Researcher: The target is a DUF3106 domain-containing protein from Myxococcota.

Target sequence: MNGLMEATRQRLEHWETRLQRALTRSSPAAQARIQRELMELWDRKHALPELSEEQLRTLHTHLQREPSEWLRTPMASAA

Starting minibinder: MEKVRRLLARMTEEDREELLRLAREFREIVKAVERGEGAERFLTEGLRKHNQIKDIFKKYGVYEPGSVAALLAYVDEEAA

This is the structural model for those sequences.
């Protein structure tokens, strides 16, 4: 549990850093999308201690891809 | 929206007003980025306000994934 949460947190922070960099370099239209993705990542980062192992595993798997690819279909099973 | 309303009803008036004020301020920072300004403020002050909002949710034991986003959507809808 602690190891999976730590690994997931590290991937969240990795994408957070990349999106932050992209935000300062992007056009205003792209910035709006990137800030929404950052807020979604911040929300999930704050939720980490509350997630089950299964939820952590799912999120960890999603984080191997760009947030724009999986945030568009956020937890189809939870929807 | 329902969850946000239930939370607001459980809060003290001071916490409720502070939560809504933080949410409005955070929304303003978000809107500034959409205009092409304030990316740096979003990355610093925005994160801080997001954390402050989270702390209030945790104080009442009602933090859930997506709680902050739901609060912003509530504030957005009221502004419309």
């Amino acid at each position: 549990m602690n190891g999976l949460m730590e690994a997931t947190r590290q991937r969240l922070e990795h994408w957070e850093t990349r999106l932050q960099r992209a935000l300062t370099r992007s056009s205003p239209a792209a910035q709006a999308r990137i800030q929404r993705e950052l807020m979604e990542l911040w929300d999930r980062k704050h939720a980490l201690p509350e997630l089950s192992e299964e939820q952590l595993r799912t999120l960890h798997t999603h984080l191997q891809r760009e947030p724009s690819e999986w945030l568009r279909t956020p937890m189809a099973s939870a929807a | 929206m329902e969850k946000v309303r239930r939370l607001l009803a459980r809060m003290t008036e001071e916490d409720r007003e502070e939560l809504l004020r933080l949410a409005r301020e955070f929304r303003e920072i978000v809107k500034a980025v959409e205009r092409g300004e304030g990316a740096e403020r979003f990355l610093t002050e925005g994160l801080r306000k997001h954390n402050q909002i989270k702390d209030i949710f945790k104080k009442y034991g009602v933090y859930e994934p997506g709680s902050v986003a739901a609060l912003l959507a509530y504030v957005d809808e009221e502004a419309a």

Modeller: All structures and outcomes here are predictions, and none has been checked by experiment.

Researcher: The first trial changes the binder's proline 65 to isoleucine, in a loop. What happens?

Modeller: The starting design has no reliable placement on the target, so Pro65 has no contacts to describe. Predicted binding becomes far stronger, and this design is now the incumbent, the one the next trial builds on. Ile65 rests against the target's Asp43, Arg44 and Met75. It probably offers more nonpolar surface, and removing proline may also free the loop.

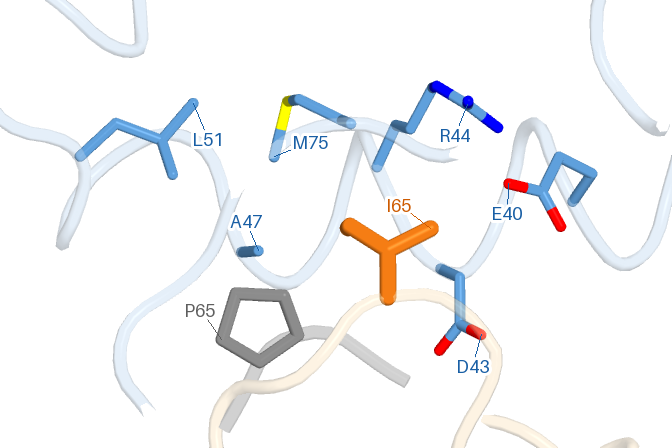
Proline 65 (gray) to isoleucine (orange), with target residues in blue, including Asp43, Arg44 and Met75. In every panel, a dashed line is a polar contact in that particular model; the text counts only contacts that most of the models share.

Researcher: What about its neighbour, glutamate 64 to asparagine?

Modeller: Glu64 only grazes the target's Ala78 and Ala79. Predicted binding is about the same, so the incumbent stays. Asn64 brushes target Asp43, and Ile65 reaches target Glu40. The binder's Asp55 loses its hydrogen bond to target His46, and Lys58 its packing and salt bridge with target Glu50. These changes may offset one another.

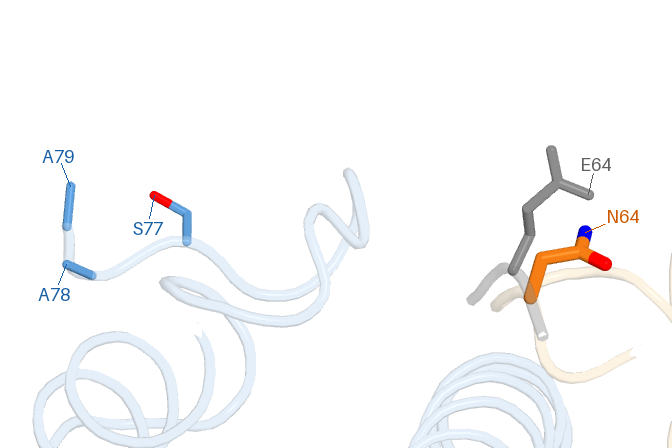
Glutamate 64 to asparagine, with target Ser77, Ala78 and Ala79.

Researcher: And lysine 54 to tryptophan, in the binder's third helix?

Modeller: Lys54 lies against the target's Asp43 and His46, forming a salt bridge with the aspartate. The modelled interface improves, and the substitution is kept. Trp54 touches both residues and hydrogen-bonds to Asp43. The binder's Asn51 and Lys58 replace Asp55 as hydrogen-bond partners of His46, while Lys58 leaves target Glu50. The indole likely helps by combining a broad surface with a polar group.

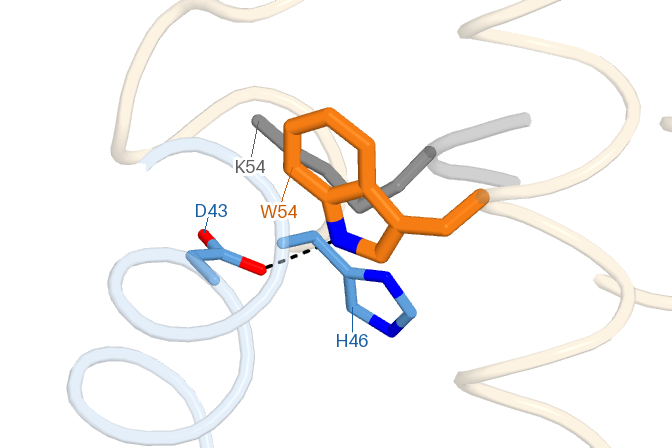
Lysine 54 to tryptophan, with target Asp43 and His46.

Researcher: How do valine 30 to threonine, leucine 43 to tyrosine and leucine 72 to valine fare together?

Modeller: Val30 touches target Gln35 and shares a backbone hydrogen bond with it. Leu43 meets target Gln20 and Leu23, and Leu72 skims target Met39. The combination is inferior by the score and is dropped. Thr30 lacks that bond, Tyr43 trades Leu23 for target Thr24, and Val72 has no lasting contact, although binder Phe26 gains target Trp42. No single substitution can be blamed.

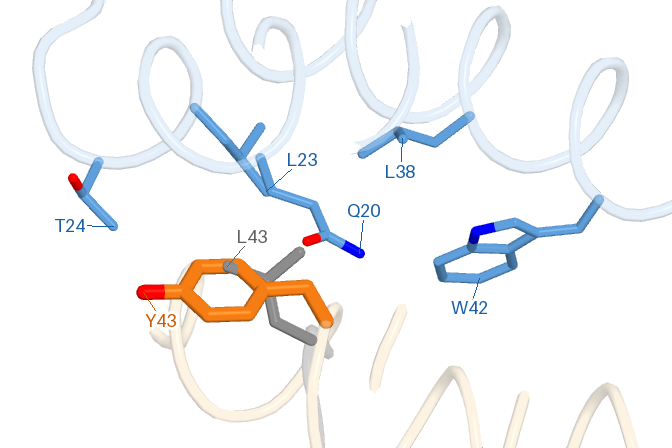
Leucine 43 to tyrosine, with target Gln20, Leu23 and Thr24.

Researcher: What does asparagine 51 to serine do?

Modeller: Asn51 hydrogen-bonds to target His46. Predicted binding hardly moves, and the incumbent stands. Ser51 only just reaches the histidine, suggesting that this bond contributes little.

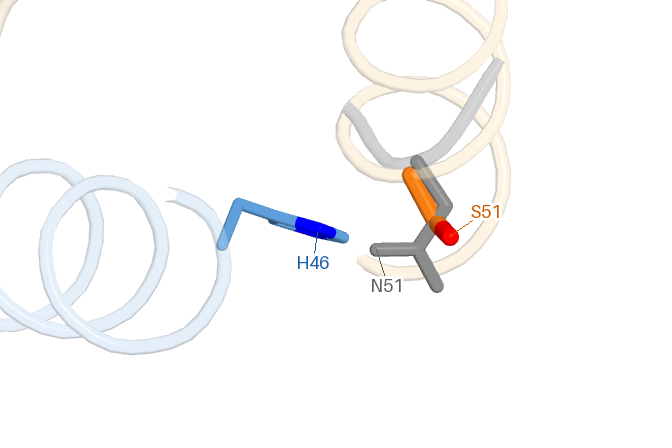
Asparagine 51 to serine, beside target His46.

Researcher: And lysine 58 to isoleucine?

Modeller: Lys58 also hydrogen-bonds to target His46, and lies along it. The substitution is predicted to diminish binding, so lysine stays. Ile58 makes only glancing contact, probably because it is shorter, and it has no polar tip to supply the bond.

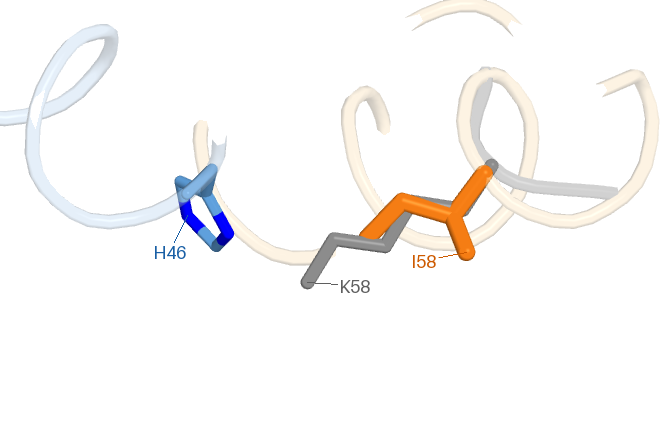
Lysine 58 to isoleucine, beside target His46.

Researcher: What about valine 30 to threonine alone, in the second helix?

Modeller: Val30 has its packing and backbone hydrogen bond with target Gln35. This substitution is predicted to boost binding and joins the incumbent. Thr30 keeps both interactions, so the contacts don't explain the gain, though a hydroxyl may suit the polar glutamine. The earlier triple's loss therefore probably involves its other substitutions.

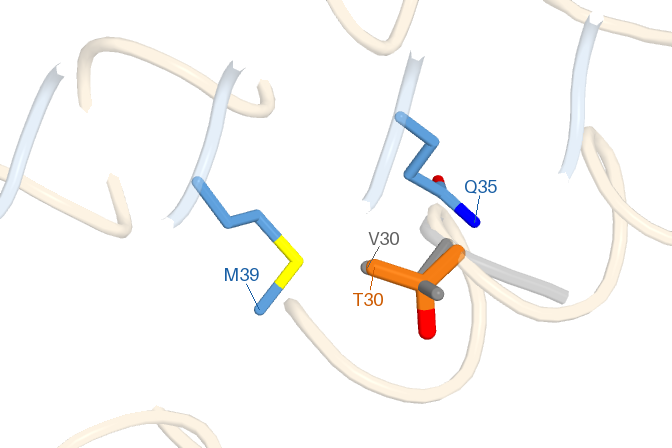
Valine 30 to threonine, with target Gln35 and Met39.

Researcher: Next is tyrosine 63 to phenylalanine, in the loop.

Modeller: Tyr63 leans on target Glu50. The two designs are about level by the score, and tyrosine remains. Phe63 makes the same contact, so the hydroxyl seems dispensable.

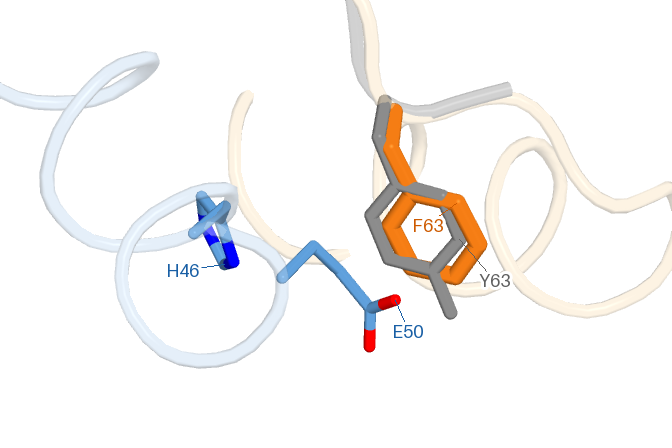
Tyrosine 63 to phenylalanine, with target His46 and Glu50.

Researcher: How does asparagine 51 to aspartate compare?

Modeller: Asn51 has its hydrogen bond to target His46. Predicted binding is essentially unchanged, and the substitution is not kept. Asp51 preserves the bond, with no evident benefit from its charge.

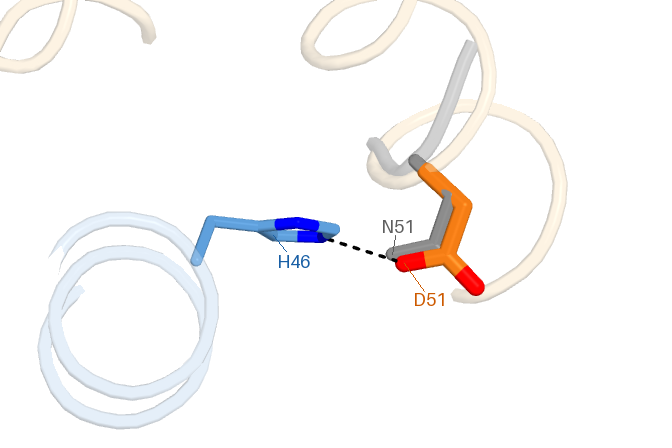
Asparagine 51 to aspartate, beside target His46.

Researcher: And leucine 43 to proline, early in the third helix?

Modeller: Leu43 sits against the target's Gln20 and Leu23. The modelled interface deteriorates, so the incumbent holds. Pro43 retains only Leu23, and binder Ala39 loses its contact with that residue. Reduced packing is a plausible cause in this design.

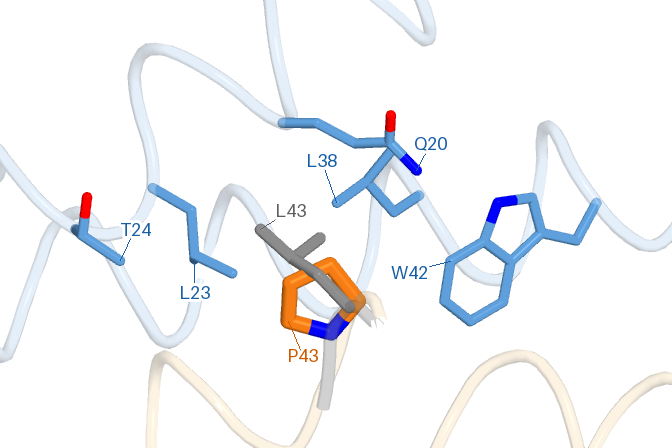
Leucine 43 to proline, with target Gln20 and Leu23.

Researcher: What happens with glutamate 64 to arginine?

Modeller: In the incumbent, Glu64 has no persistent partner on the target. Predicted binding stays much the same, and glutamate is retained. Arg64 finds no partner either, which may be why reversing the charge matters so little.

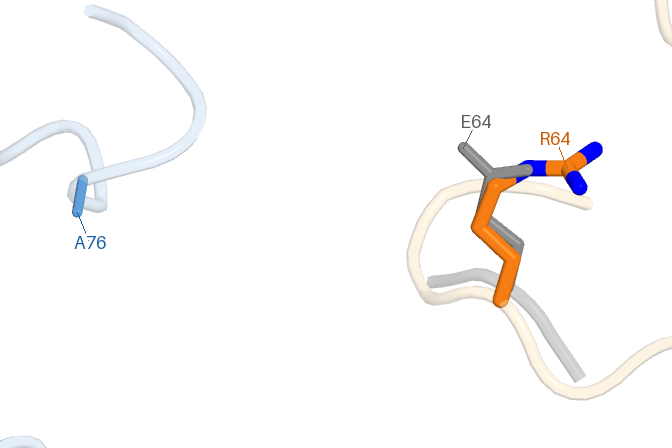
Glutamate 64 to arginine, with target Ala76.

Researcher: Suppose those are combined: leucine 43 to proline, asparagine 51 to aspartate and glutamate 64 to arginine.

Modeller: Leu43 touches target Gln20 and Leu23, Asn51 bonds to target His46, and Glu64 is unengaged. The set is predicted to destabilize the complex and is discarded. Pro43 and Asp51 keep those contacts, Arg64 reaches target Ala79, and binder Phe26 meets target Trp42. Binder Ala39 again loses Leu23. The single trials make proline the likeliest cause.

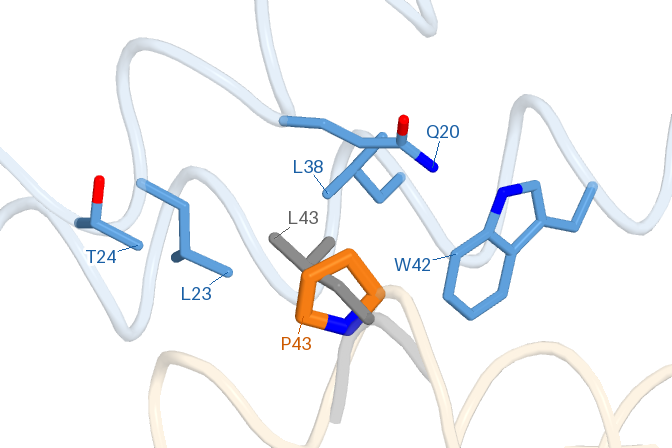
Leucine 43 to proline within the combination, with target Gln20 and Leu23.

Researcher: What about phenylalanine 42 to asparagine, histidine 50 to serine and lysine 58 to asparagine?

Modeller: Phe42 nestles among the target's Leu23, Gln35, Leu38, Met39 and Trp42. His50 touches target Trp42 and Asp43, hydrogen-bonding to the latter, and Lys58 holds target His46. Predicted binding is far weaker, and nothing is kept. Neither asparagine maintains contact, and the binder shifts. Ser50 bonds to target Asp43 and Arg44, and binder Leu43 moves from target Gln20 to Trp42, while Thr30 loses its backbone bond. Removing the ring from a hydrophobic patch is probably costly, but its share is not isolated.

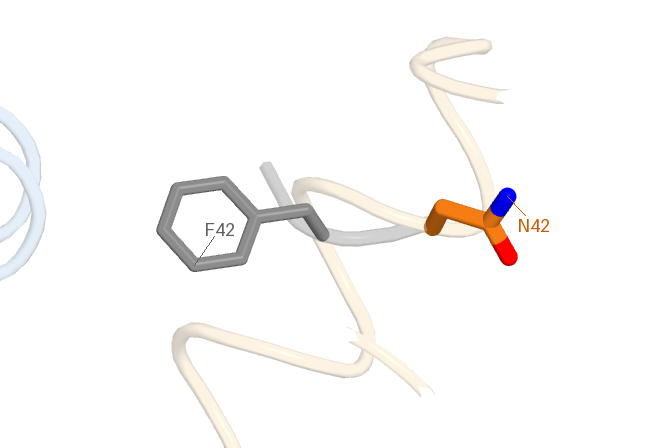
Phenylalanine 42 to asparagine, with the old binder laid onto the new pose and no target residue near enough to draw.

Researcher: And histidine 50 to tryptophan by itself?

Modeller: His50 contacts target Trp42 and hydrogen-bonds to target Asp43. The variant is inferior by the score, so histidine stays. Trp50 touches both and adds target Met39, and binder Ile65 gains target Ala47, but the hydrogen bond disappears. Extra bulk apparently does not make up for a well-placed polar group.

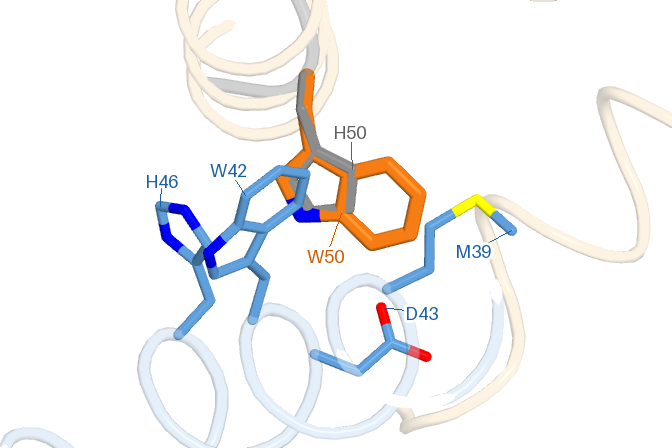
Histidine 50 to tryptophan, with target Met39, Trp42 and Asp43.

Researcher: Next come phenylalanine 42 to valine, histidine 50 to alanine and isoleucine 65 to glutamate.

Modeller: Phe42 covers the hydrophobic patch, His50 engages target Trp42 and Asp43, and Ile65 meets target Asp43, Arg44 and Met75. The modelled interface deteriorates sharply, leaving the incumbent in place. Val42 reaches only target Leu23, and Ala50 only Trp42. Glu65 gains a salt bridge to Arg44 but loses Asp43. The combined loss of packing likely outweighs the new charge pair.

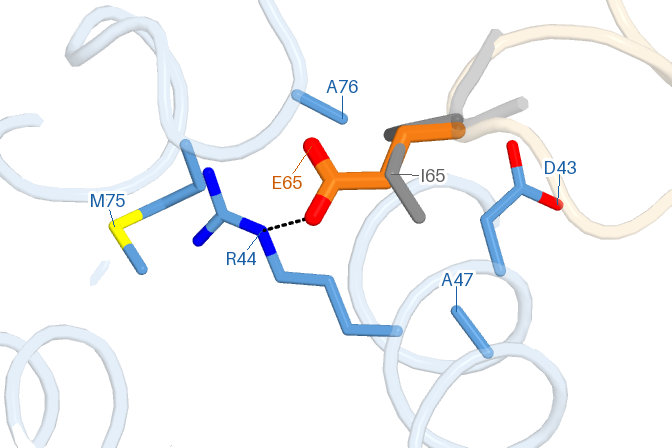
Isoleucine 65 to glutamate, with target Asp43, Arg44 and Met75.

Researcher: What does valine 33 to tyrosine do?

Modeller: Val33, in the second helix, rests on the target's Gln31 and Gln35. The substitution is predicted to diminish binding greatly and is rejected. The variant cannot be placed with confidence, so its contacts are unknown. The ring may be too large for the space valine occupies.

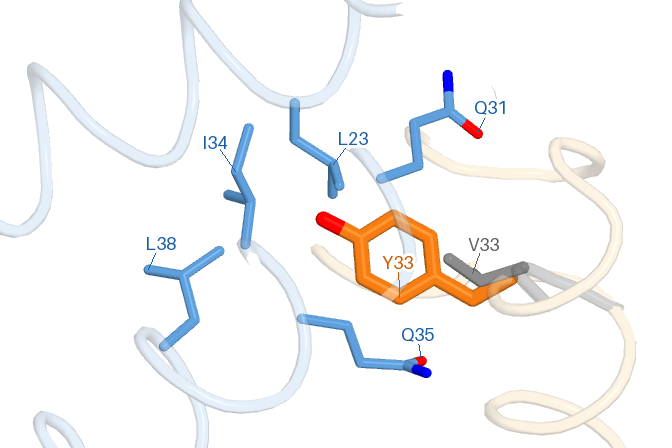
Valine 33 to tyrosine, laid onto the earlier design's pose, with target Gln31, Ile34 and Gln35.

Researcher: And asparagine 51 to threonine?

Modeller: Asn51 still bonds to target His46. The result is roughly a tie by the score, and the incumbent continues. Thr51 touches the histidine without the bond, again suggesting a tolerant position.

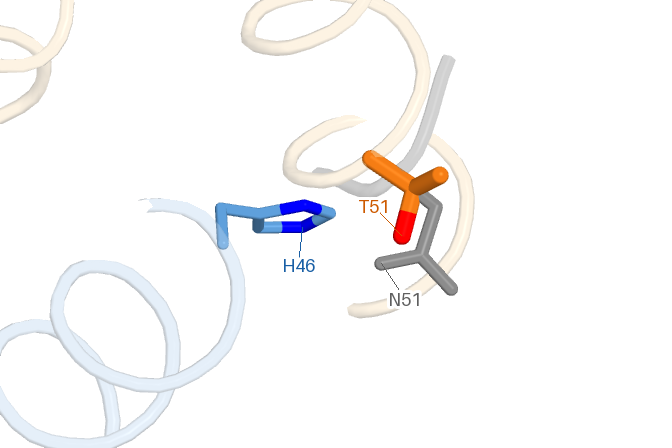
Asparagine 51 to threonine, beside target His46.

Researcher: How about leucine 43 to proline and asparagine 51 to aspartate, with alanine 69 to aspartate?

Modeller: Leu43 meets target Gln20 and Leu23, Asn51 bonds to target His46, and Ala69, in the fourth helix, has no regular contact. This set is predicted to stabilize the complex and becomes the incumbent. Pro43 keeps only Leu23, Asp51 keeps its bond, and Asp69 sits near the like charge of target Asp43. Binder Ile65 gains target Ala47, but Phe42 loses Leu23 and binder Gly66 loses a backbone hydrogen bond to Asp43. These contacts don't explain the gain. Asp69 is the only new ingredient, but it is not tested alone.

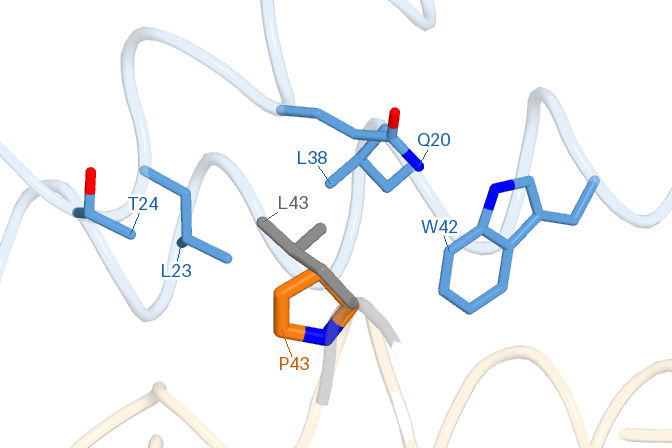
Leucine 43 to proline in this set, with target Gln20 and Leu23.

Researcher: What about phenylalanine 26 to tyrosine, phenylalanine 42 to isoleucine and lysine 58 to arginine?

Modeller: Phe26 touches target Met39, Phe42 covers target Gln35, Leu38, Met39 and Trp42, and Lys58 holds target His46. Predicted binding is weaker, and the set is dropped. Tyr26 keeps Met39, Ile42 gains target Leu23 but loses Leu38 and Met39, and Arg58 bonds to His46 without packing against it. The binder's Thr30 and His50 pick up Met39, but His50 and Ile65 stop packing against target Asp43. The fit may be poorer, though no one substitution can be singled out.

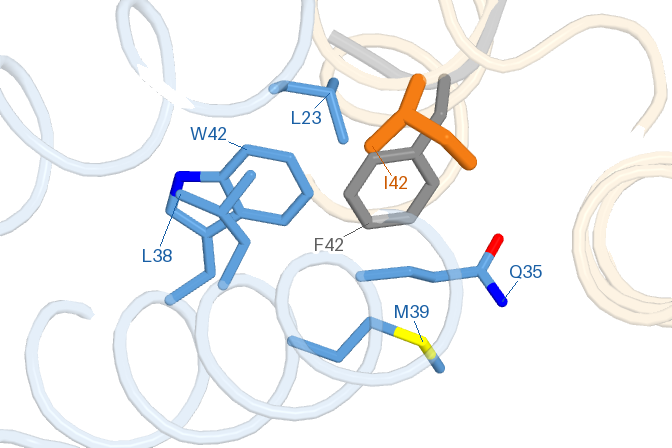
Phenylalanine 42 to isoleucine, with target Leu23, Gln35, Leu38, Met39 and Trp42.

Researcher: Which design is best overall?

Modeller: The incumbent, carrying Thr30, Pro43, Asp51, Trp54, Ile65 and Asp69. It is far superior to the start by the score, with a confidently predicted interface.

Final sequence: MEKVRRLLARMTEEDREELLRLAREFREITKAVERGEGAERFPTEGLRKHDQIWDIFKKYGVYEIGSVDALLAYVDEEAA

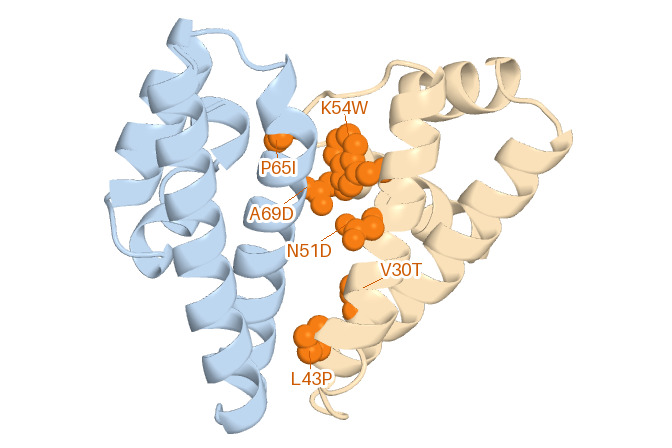
The final complex, with the target pale blue, the binder pale orange and side chains that differ from the start as orange spheres.

Researcher: So what does this target want from a binder?

Modeller: The predictions favor nonpolar isoleucine at binder position 65, against target Asp43 and Arg44, and tryptophan at 54, spanning target Asp43 and His46. Like Trp54, the binder's His50 and Lys58 combine packing with a hydrogen bond. Beside target Gln35, the preference is for compact residues, threonine at 30 and valine at 33. Phenylalanine at 42 appears to suit target Leu38, Met39 and Trp42, although it is only ever replaced in combinations.

Binder position 51 accepts several small polar residues, 63 either ring tried, and 64 either charge. The predictions argue against bulky rings at 33 or 50 and isoleucine at 58. Proline at 43 is unfavorable alone, and is favored only alongside Asp51 and Asp69.